Student: The target is Tail assembly chaperone E/41/14-like protein from Bradyrhizobium macuxiense.

Target sequence: MSEEVKTEVKSDIEFALRTPILAYGEEISVLKIRKPMGADLVAVGNPVKFSPFTSPPTVEHDYPKIVEMAARLANVPSSSLTKLDPEDLITLAWTITPFFVPAL

Starting minibinder: HNEYEIKIIEERKKKIEELLEELKIEVKEKLKNSSEEVREEVYQSIVAIFQQAFKETPSSSNWELALKPMAKLGKKIIELFKEYFKNQ

The two are predicted to dock like this:
């Protein structure tokens, strides 16, 4: 019987990095990403510009906000995410995009 | 591209095509009361955004981890357009 289930912030996405990075002096190869809350949007702004009615429709990423948002959601320093391999960063941007497209 | 990279590209393409086919079925179901023109417009919008994502994500990146988020994005796009065309 476990009296204490370690209360981990429940991650919604585990994002594997092709190229590990350093966070708090530790090499990490997985970002554990929680769902955003309203406070995250207040702090960072919306990192995704979704234009569904253009021809063709487009998604545009604000990469400074992507880095800041992903750092909050993964609980790592934003400076660590500026060291991501570009392929990892672009894929990460698409990975968190659904959080910022309106649900109806 | 070497043989290993070609296999990864083809596997990624196959899985994206399977996802798009599933979303096409969902468009048909969710928008069954809409015209075929509307259903086609919604499907092609999803295809366009997936094509953008595919072009922006290199073939050797973490494409497998992007599949679930892309499925979620596709479903949100269907619901967004369903509401848009309901109000038209």
């Amino acid at each position: 019987m476990s009296e204490e289930v370690k209360t981990e912030v429940k991650s919604d996405i585990e994002f594997a990095l092709r190229t590990p990075i350093l966070a708090y002096g530790e090499e990490i190869s997985v970002l554990k990403i929680r769902k955003p809350m309203g406070a995250d949007l207040v702090a960072v702004g919306n990192p995704v510009k979704f234009s569904p009615f253009t021809s063709p429709p487009t998604v545009e990423h604000d990469y400074p906000k992507i880095v800041e948002m992903a750092a909050r959601l993964a609980n790592v320093p934003s400076s660590s995410l500026t060291k991501l391999d570009p392929e990892d960063l672009i894929t990460l941007a698409w990975t968190i995009t659904p959080f910022f497209v309106p649900a109806l | 591209h070497n043989e290993y990279e070609i296999k990864i590209i083809e596997e990624r393409k196959k899985k994206i095509e399977e996802l798009l086919e599933e979303l096409k079925i969902e468009v048909k179901e969710k928008l069954k009361n809409s015209s075929e023109e509307v259903r086609e417009e919604v499907y092609q919008s999803i295809v366009a955004i997936f094509q953008q994502a595919f072009k922006e994500t290199p073939s050797s990146s973490n494409w497998e981890l992007a599949l679930k988020p892309m499925a979620k994005l596709g479903k949100k796009i269907i619901e967004l357009f369903k509401e848009y065309f309901k109000n038209q």

Tutor: All structures and binding effects here are inferred by computation, not observed.

Student: What does the binder swap E83Q do?

Tutor: Predicted affinity holds steady. Glutamate and glutamine in helix 3 both rest against target L104, so the charge seems unimportant. The starting design remains the reference, our basis for comparison.

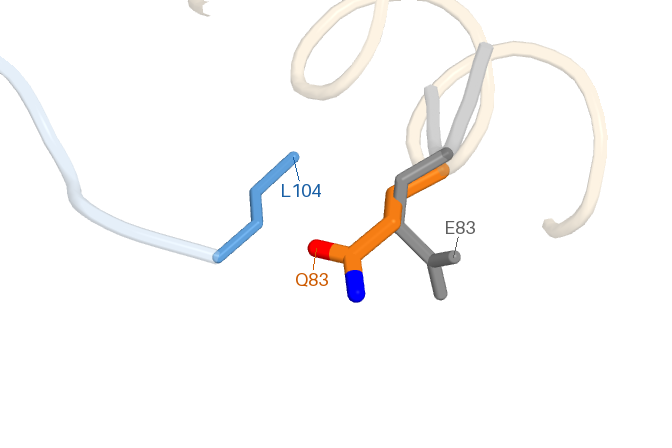
E83Q beside target L104, with the old side chain gray, the new one orange and the target blue. Here and below, any dashes link polar atoms that lie close in one sampled model; the text follows the consensus of the predictions, so the two can differ.

Student: What about K72E/L73G/E79L/L80A?

Tutor: This mutant is predicted to impair binding and is dropped. Binder position 72 loses target P98, glycine at 73 gives up target T97 and V101, and alanine at 80 trades target F50 and P52 for L104. The new L79 finds no lasting partner. Lost nonpolar contact is a plausible cause, though no single swap can be blamed.

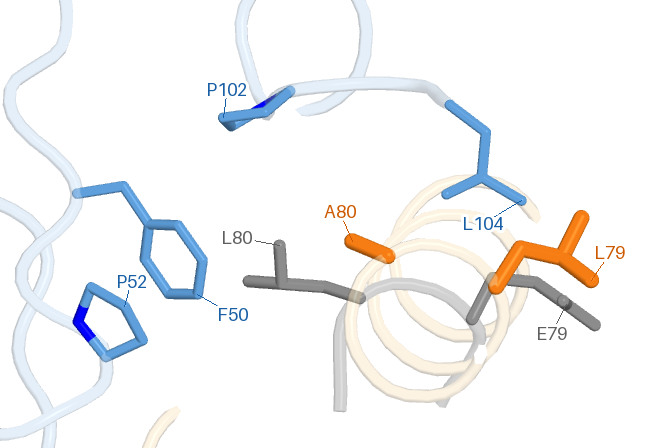
L80A and E79L with target F50, P52, P102 and L104.

Student: And E79K?

Tutor: It is level by the score, so the reference stays. The glutamate only grazes target L104, while lysine lies against target A103. Either charge seems acceptable here.

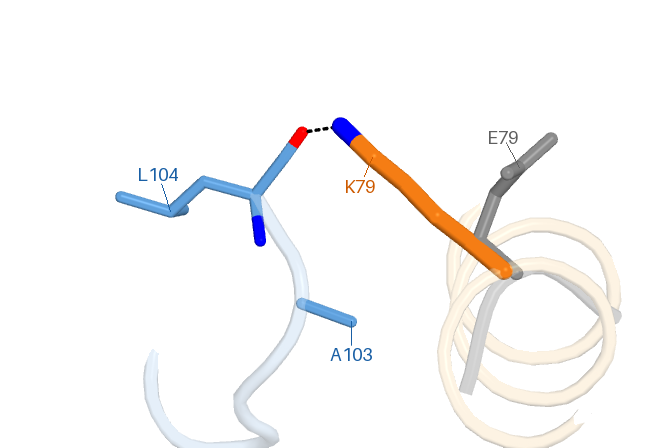
E79K with target A103 and L104.

Student: How does Q52Y/L65I/P69W/Y84S fare?

Tutor: Predicted affinity falls sharply, and we discard it. In the reference, binder Q52 hydrogen-bonds to the target's V59 backbone, L65 meets target F15 and A16, P69 meets target T95 and P98, and Y84 meets target F53. Tryptophan may be too bulky at 69, but the mutant cannot be placed reliably, so its contacts offer no explanation.

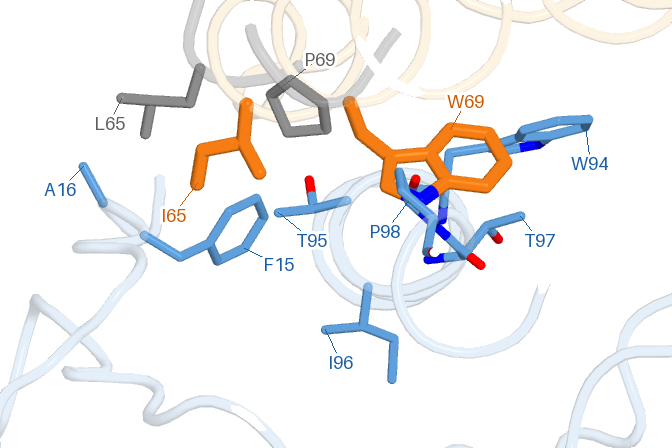
P69W and L65I laid onto the earlier pose, near target F15, A16, W94, T95 and P98.

Student: What happens with A48I, in helix 2?

Tutor: Binding is expected to stay much the same, and the swap is not kept. Isoleucine sits against target P57, which alanine only brushes, while binder Q52 loses its packing against target V59. The two effects may cancel.

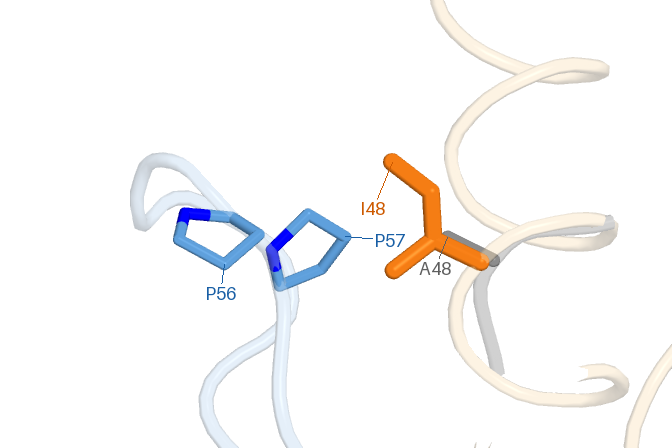
A48I with target P56 and P57.

Student: And A53R/S60G/N62E/L73F?

Tutor: It is far inferior by the score and is set aside. Binder R53 adds a hydrogen bond to target T91, and F73 also reaches target V59 and W94. However, the binder's loop loses hydrogen bonds from S60 to target R18 and E87, and from N62 to the target's A16 backbone. Binder L65 also leaves target F15 and A16. A loosened loop may outweigh the gains, though the swaps are not separated.

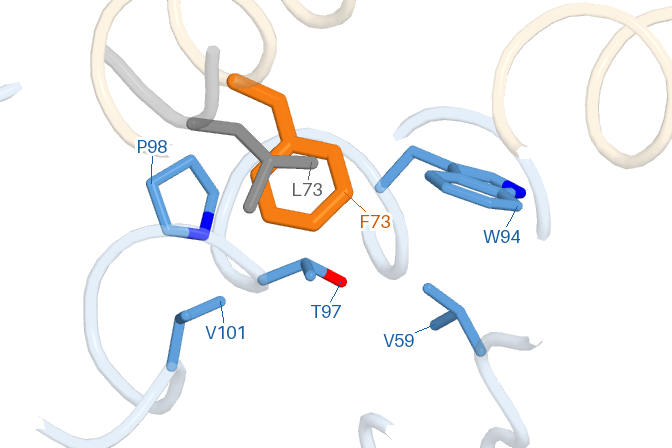
L73F with target V59, W94, T97, P98 and V101.

Student: Does H1S matter?

Tutor: Predicted affinity is essentially unchanged, as is the reference. Neither residue at the binder's N-terminus keeps any contact with the target.

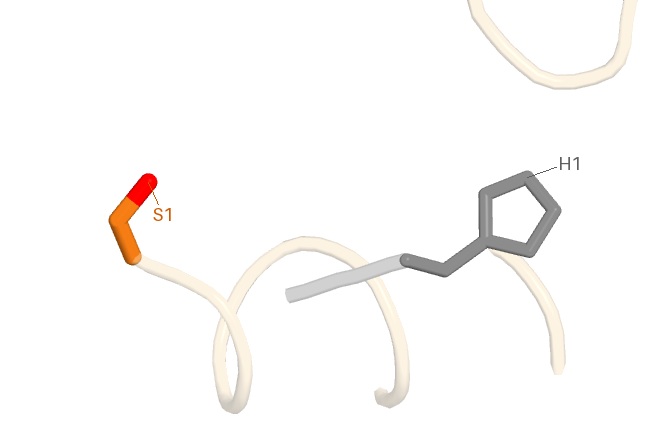
H1S with the old binder laid onto the new pose and no target residue close enough to draw.

Student: What comes of E56Q/S61R/P69A/F81Y?

Tutor: It is predicted to improve binding and becomes the reference. In helix 3, the hydroxyl of Y81 adds a hydrogen bond to the target's P52 backbone, while the ring still lies against target P52 and F53. Binder Q56 retains the hydrogen bond to target W94, and A69 still meets target T95 and P98. In the loop, R61 gives up serine's bond to target T91 and leans on target R18 despite their like charges. This mutant alone cannot apportion the credit.

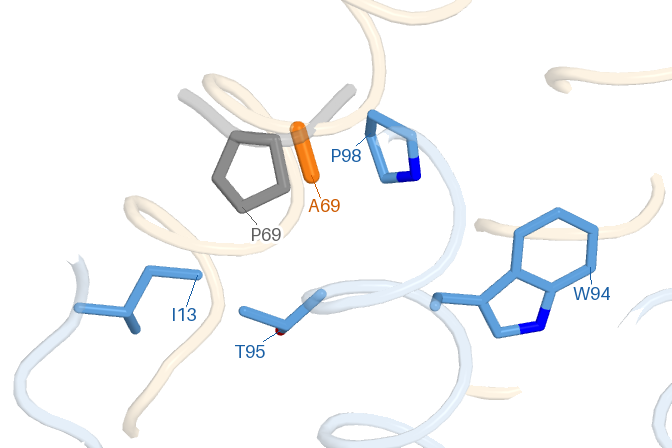
P69A with target I13, W94, T95 and P98.

Student: From there, what does L73N do?

Tutor: It is expected to hurt badly, so leucine stays. Leucine fits against target T97 and V101, whereas asparagine meets only target P98. Binder I49 also loses target F50, and binder M70 loses target W94. A short, polar amide probably suits this largely nonpolar patch poorly.

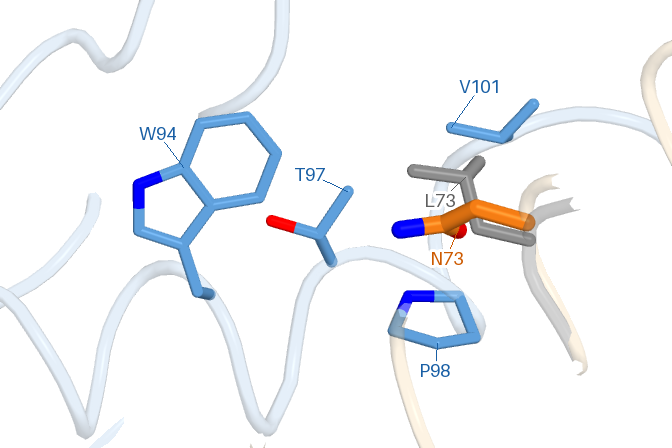
L73N with target W94, T97, P98 and V101.

Student: What about the reversal Y81F?

Tutor: Predicted affinity falls, and tyrosine is retained. Phenylalanine keeps target F53 but loses both the hydrogen bond and the packing with target P52. Only the hydroxyl differs, which suggests that it helps anchor the ring.

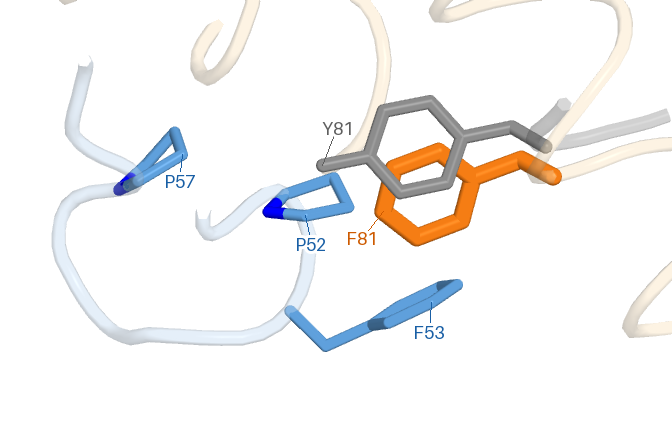
Y81F with target P52, F53 and P57.

Student: And Y81I?

Tutor: This swap is predicted to impair binding severely and is rejected. Isoleucine likewise keeps only target F53, and binder L80 slips off target P52 too. Since it fares worse than phenylalanine, the aromatic ring probably matters as well as the hydroxyl.

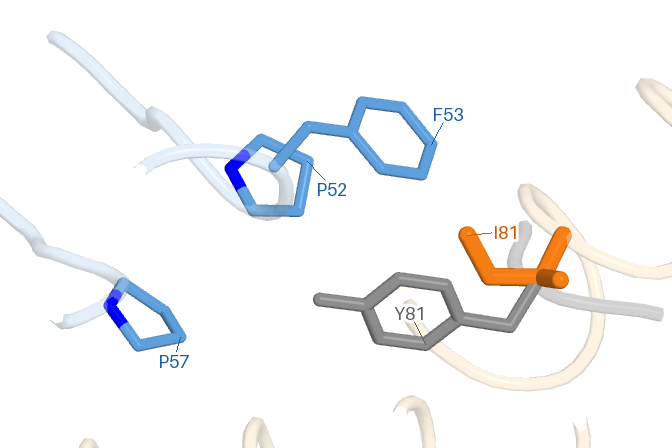
Y81I with target P52, F53 and P57.

Student: How about L65F/L73M/E79Q/Y81N?

Tutor: The mutant is much inferior by the score, so the reference stands. Binder F65 spreads onto target E14, A16 and T95, M73 adds target F50 and P98, and Q79 meets target L104. But N81 loses target P52 and hardly reaches F53, while binder S60 loses its bonds to target E87 and T91. Losing tyrosine is a likely contributor, given the single swaps at 81.

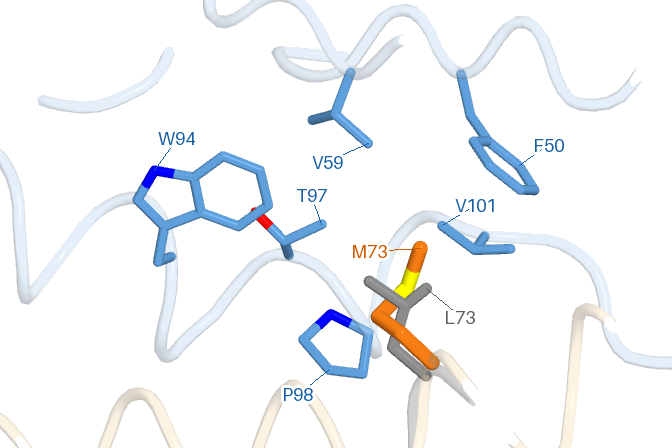
L73M with target F50, V59, W94, T97, P98 and V101.

Student: What does I77M do?

Tutor: Predicted affinity rises, making this the reference. Both side chains reach from helix 3 to target F50, so that contact alone does not explain the gain. Nearby, binder A48 settles onto target P57, and binder I49 moves from target F50 to T58 and V59, while binder L73 loses target T97. Flexible, unbranched methionine may let the helices seat better.

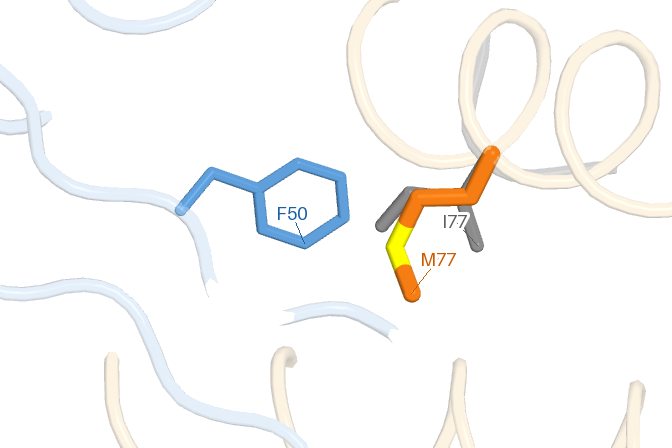
I77M with target F50.

Student: And S45I, in helix 2?

Tutor: It is expected to hurt, and serine stays. Both residues touch target P57, but with isoleucine, binder A48 and I49 lose that proline, and binder Q56 stops packing against target W94. Despite gains elsewhere, the added bulk may displace the helix.

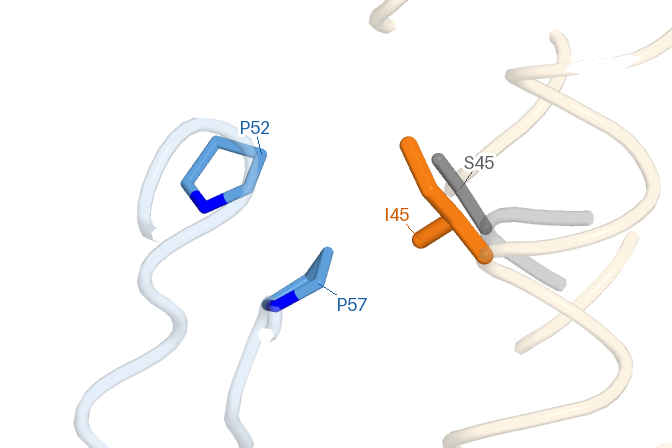
S45I with target P52 and P57.

Student: What about Q52D/R61M/L80P/E83Q?

Tutor: Predicted affinity falls steeply, and none of these is carried forward. The shorter binder D52 loses the bond to the target's V59 backbone, M61 leaves target R18, and Q83 loses a faint contact with target L104. Binder P80 gives up target P52, scarcely reaches F53 and may distort helix 3. Their individual effects are unresolved.

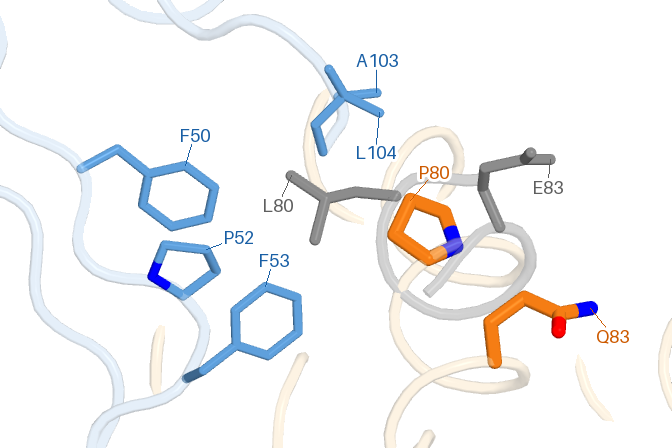
L80P and E83Q with target F50, P52, F53, A103 and L104.

Student: And Y84E?

Tutor: It is comparable by the score and is not adopted. Glutamate still lies against target F53, so a ring appears dispensable at this position in helix 3.

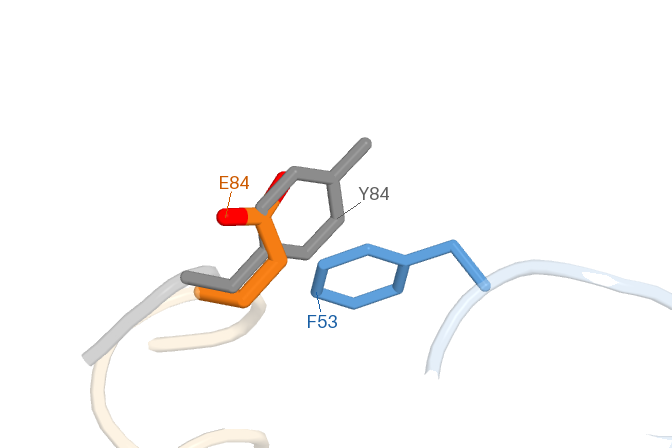
Y84E with target F53.

Student: Which design is best overall?

Tutor: The one carrying E56Q/S61R/P69A/I77M/F81Y. It has a confidently modelled interface and is predicted to bind far better than the start.

Its sequence: HNEYEIKIIEERKKKIEELLEELKIEVKEKLKNSSEEVREEVYQSIVAIFQQAFKQTPSSRNWELALKAMAKLGKKMIELYKEYFKNQ

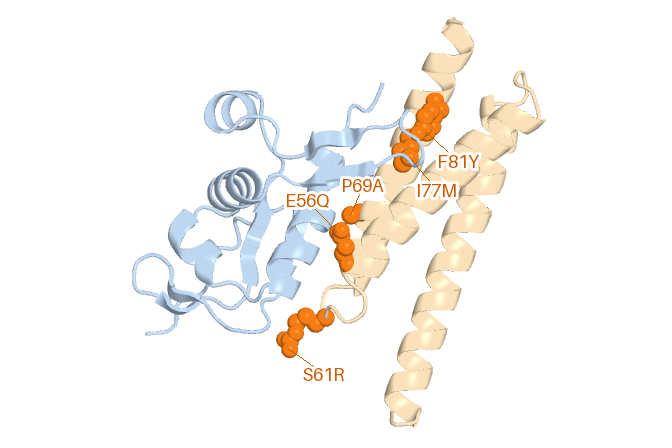
The final complex, with the target pale blue, the binder pale orange and side chains that differ from the start as orange spheres.

Student: What does this target want from a binder?

Tutor: The predictions favor tyrosine at binder 81, with its ring against target P52 and F53 and its hydroxyl at the P52 backbone. They also favor methionine at 77 against target F50, leucine at 73 by target V101, and a small residue at 45 beside target P57.

Other features persist without being tested singly. Binder I49, L65, A69, M70 and L80 supply nonpolar packing. Binder Q52, Q56, S60 and N62 hydrogen-bond to target V59, W94, T91 and A16, respectively. Binder positions 1, 48, 79, 83 and 84 tolerate the single swaps tried.

The predictions argue against a short polar residue at 73, extra bulk at 45 and losing the ring or hydroxyl at 81. Less certainly, they warn against stripping the loop's hydrogen bonds or putting alanine or proline at 80.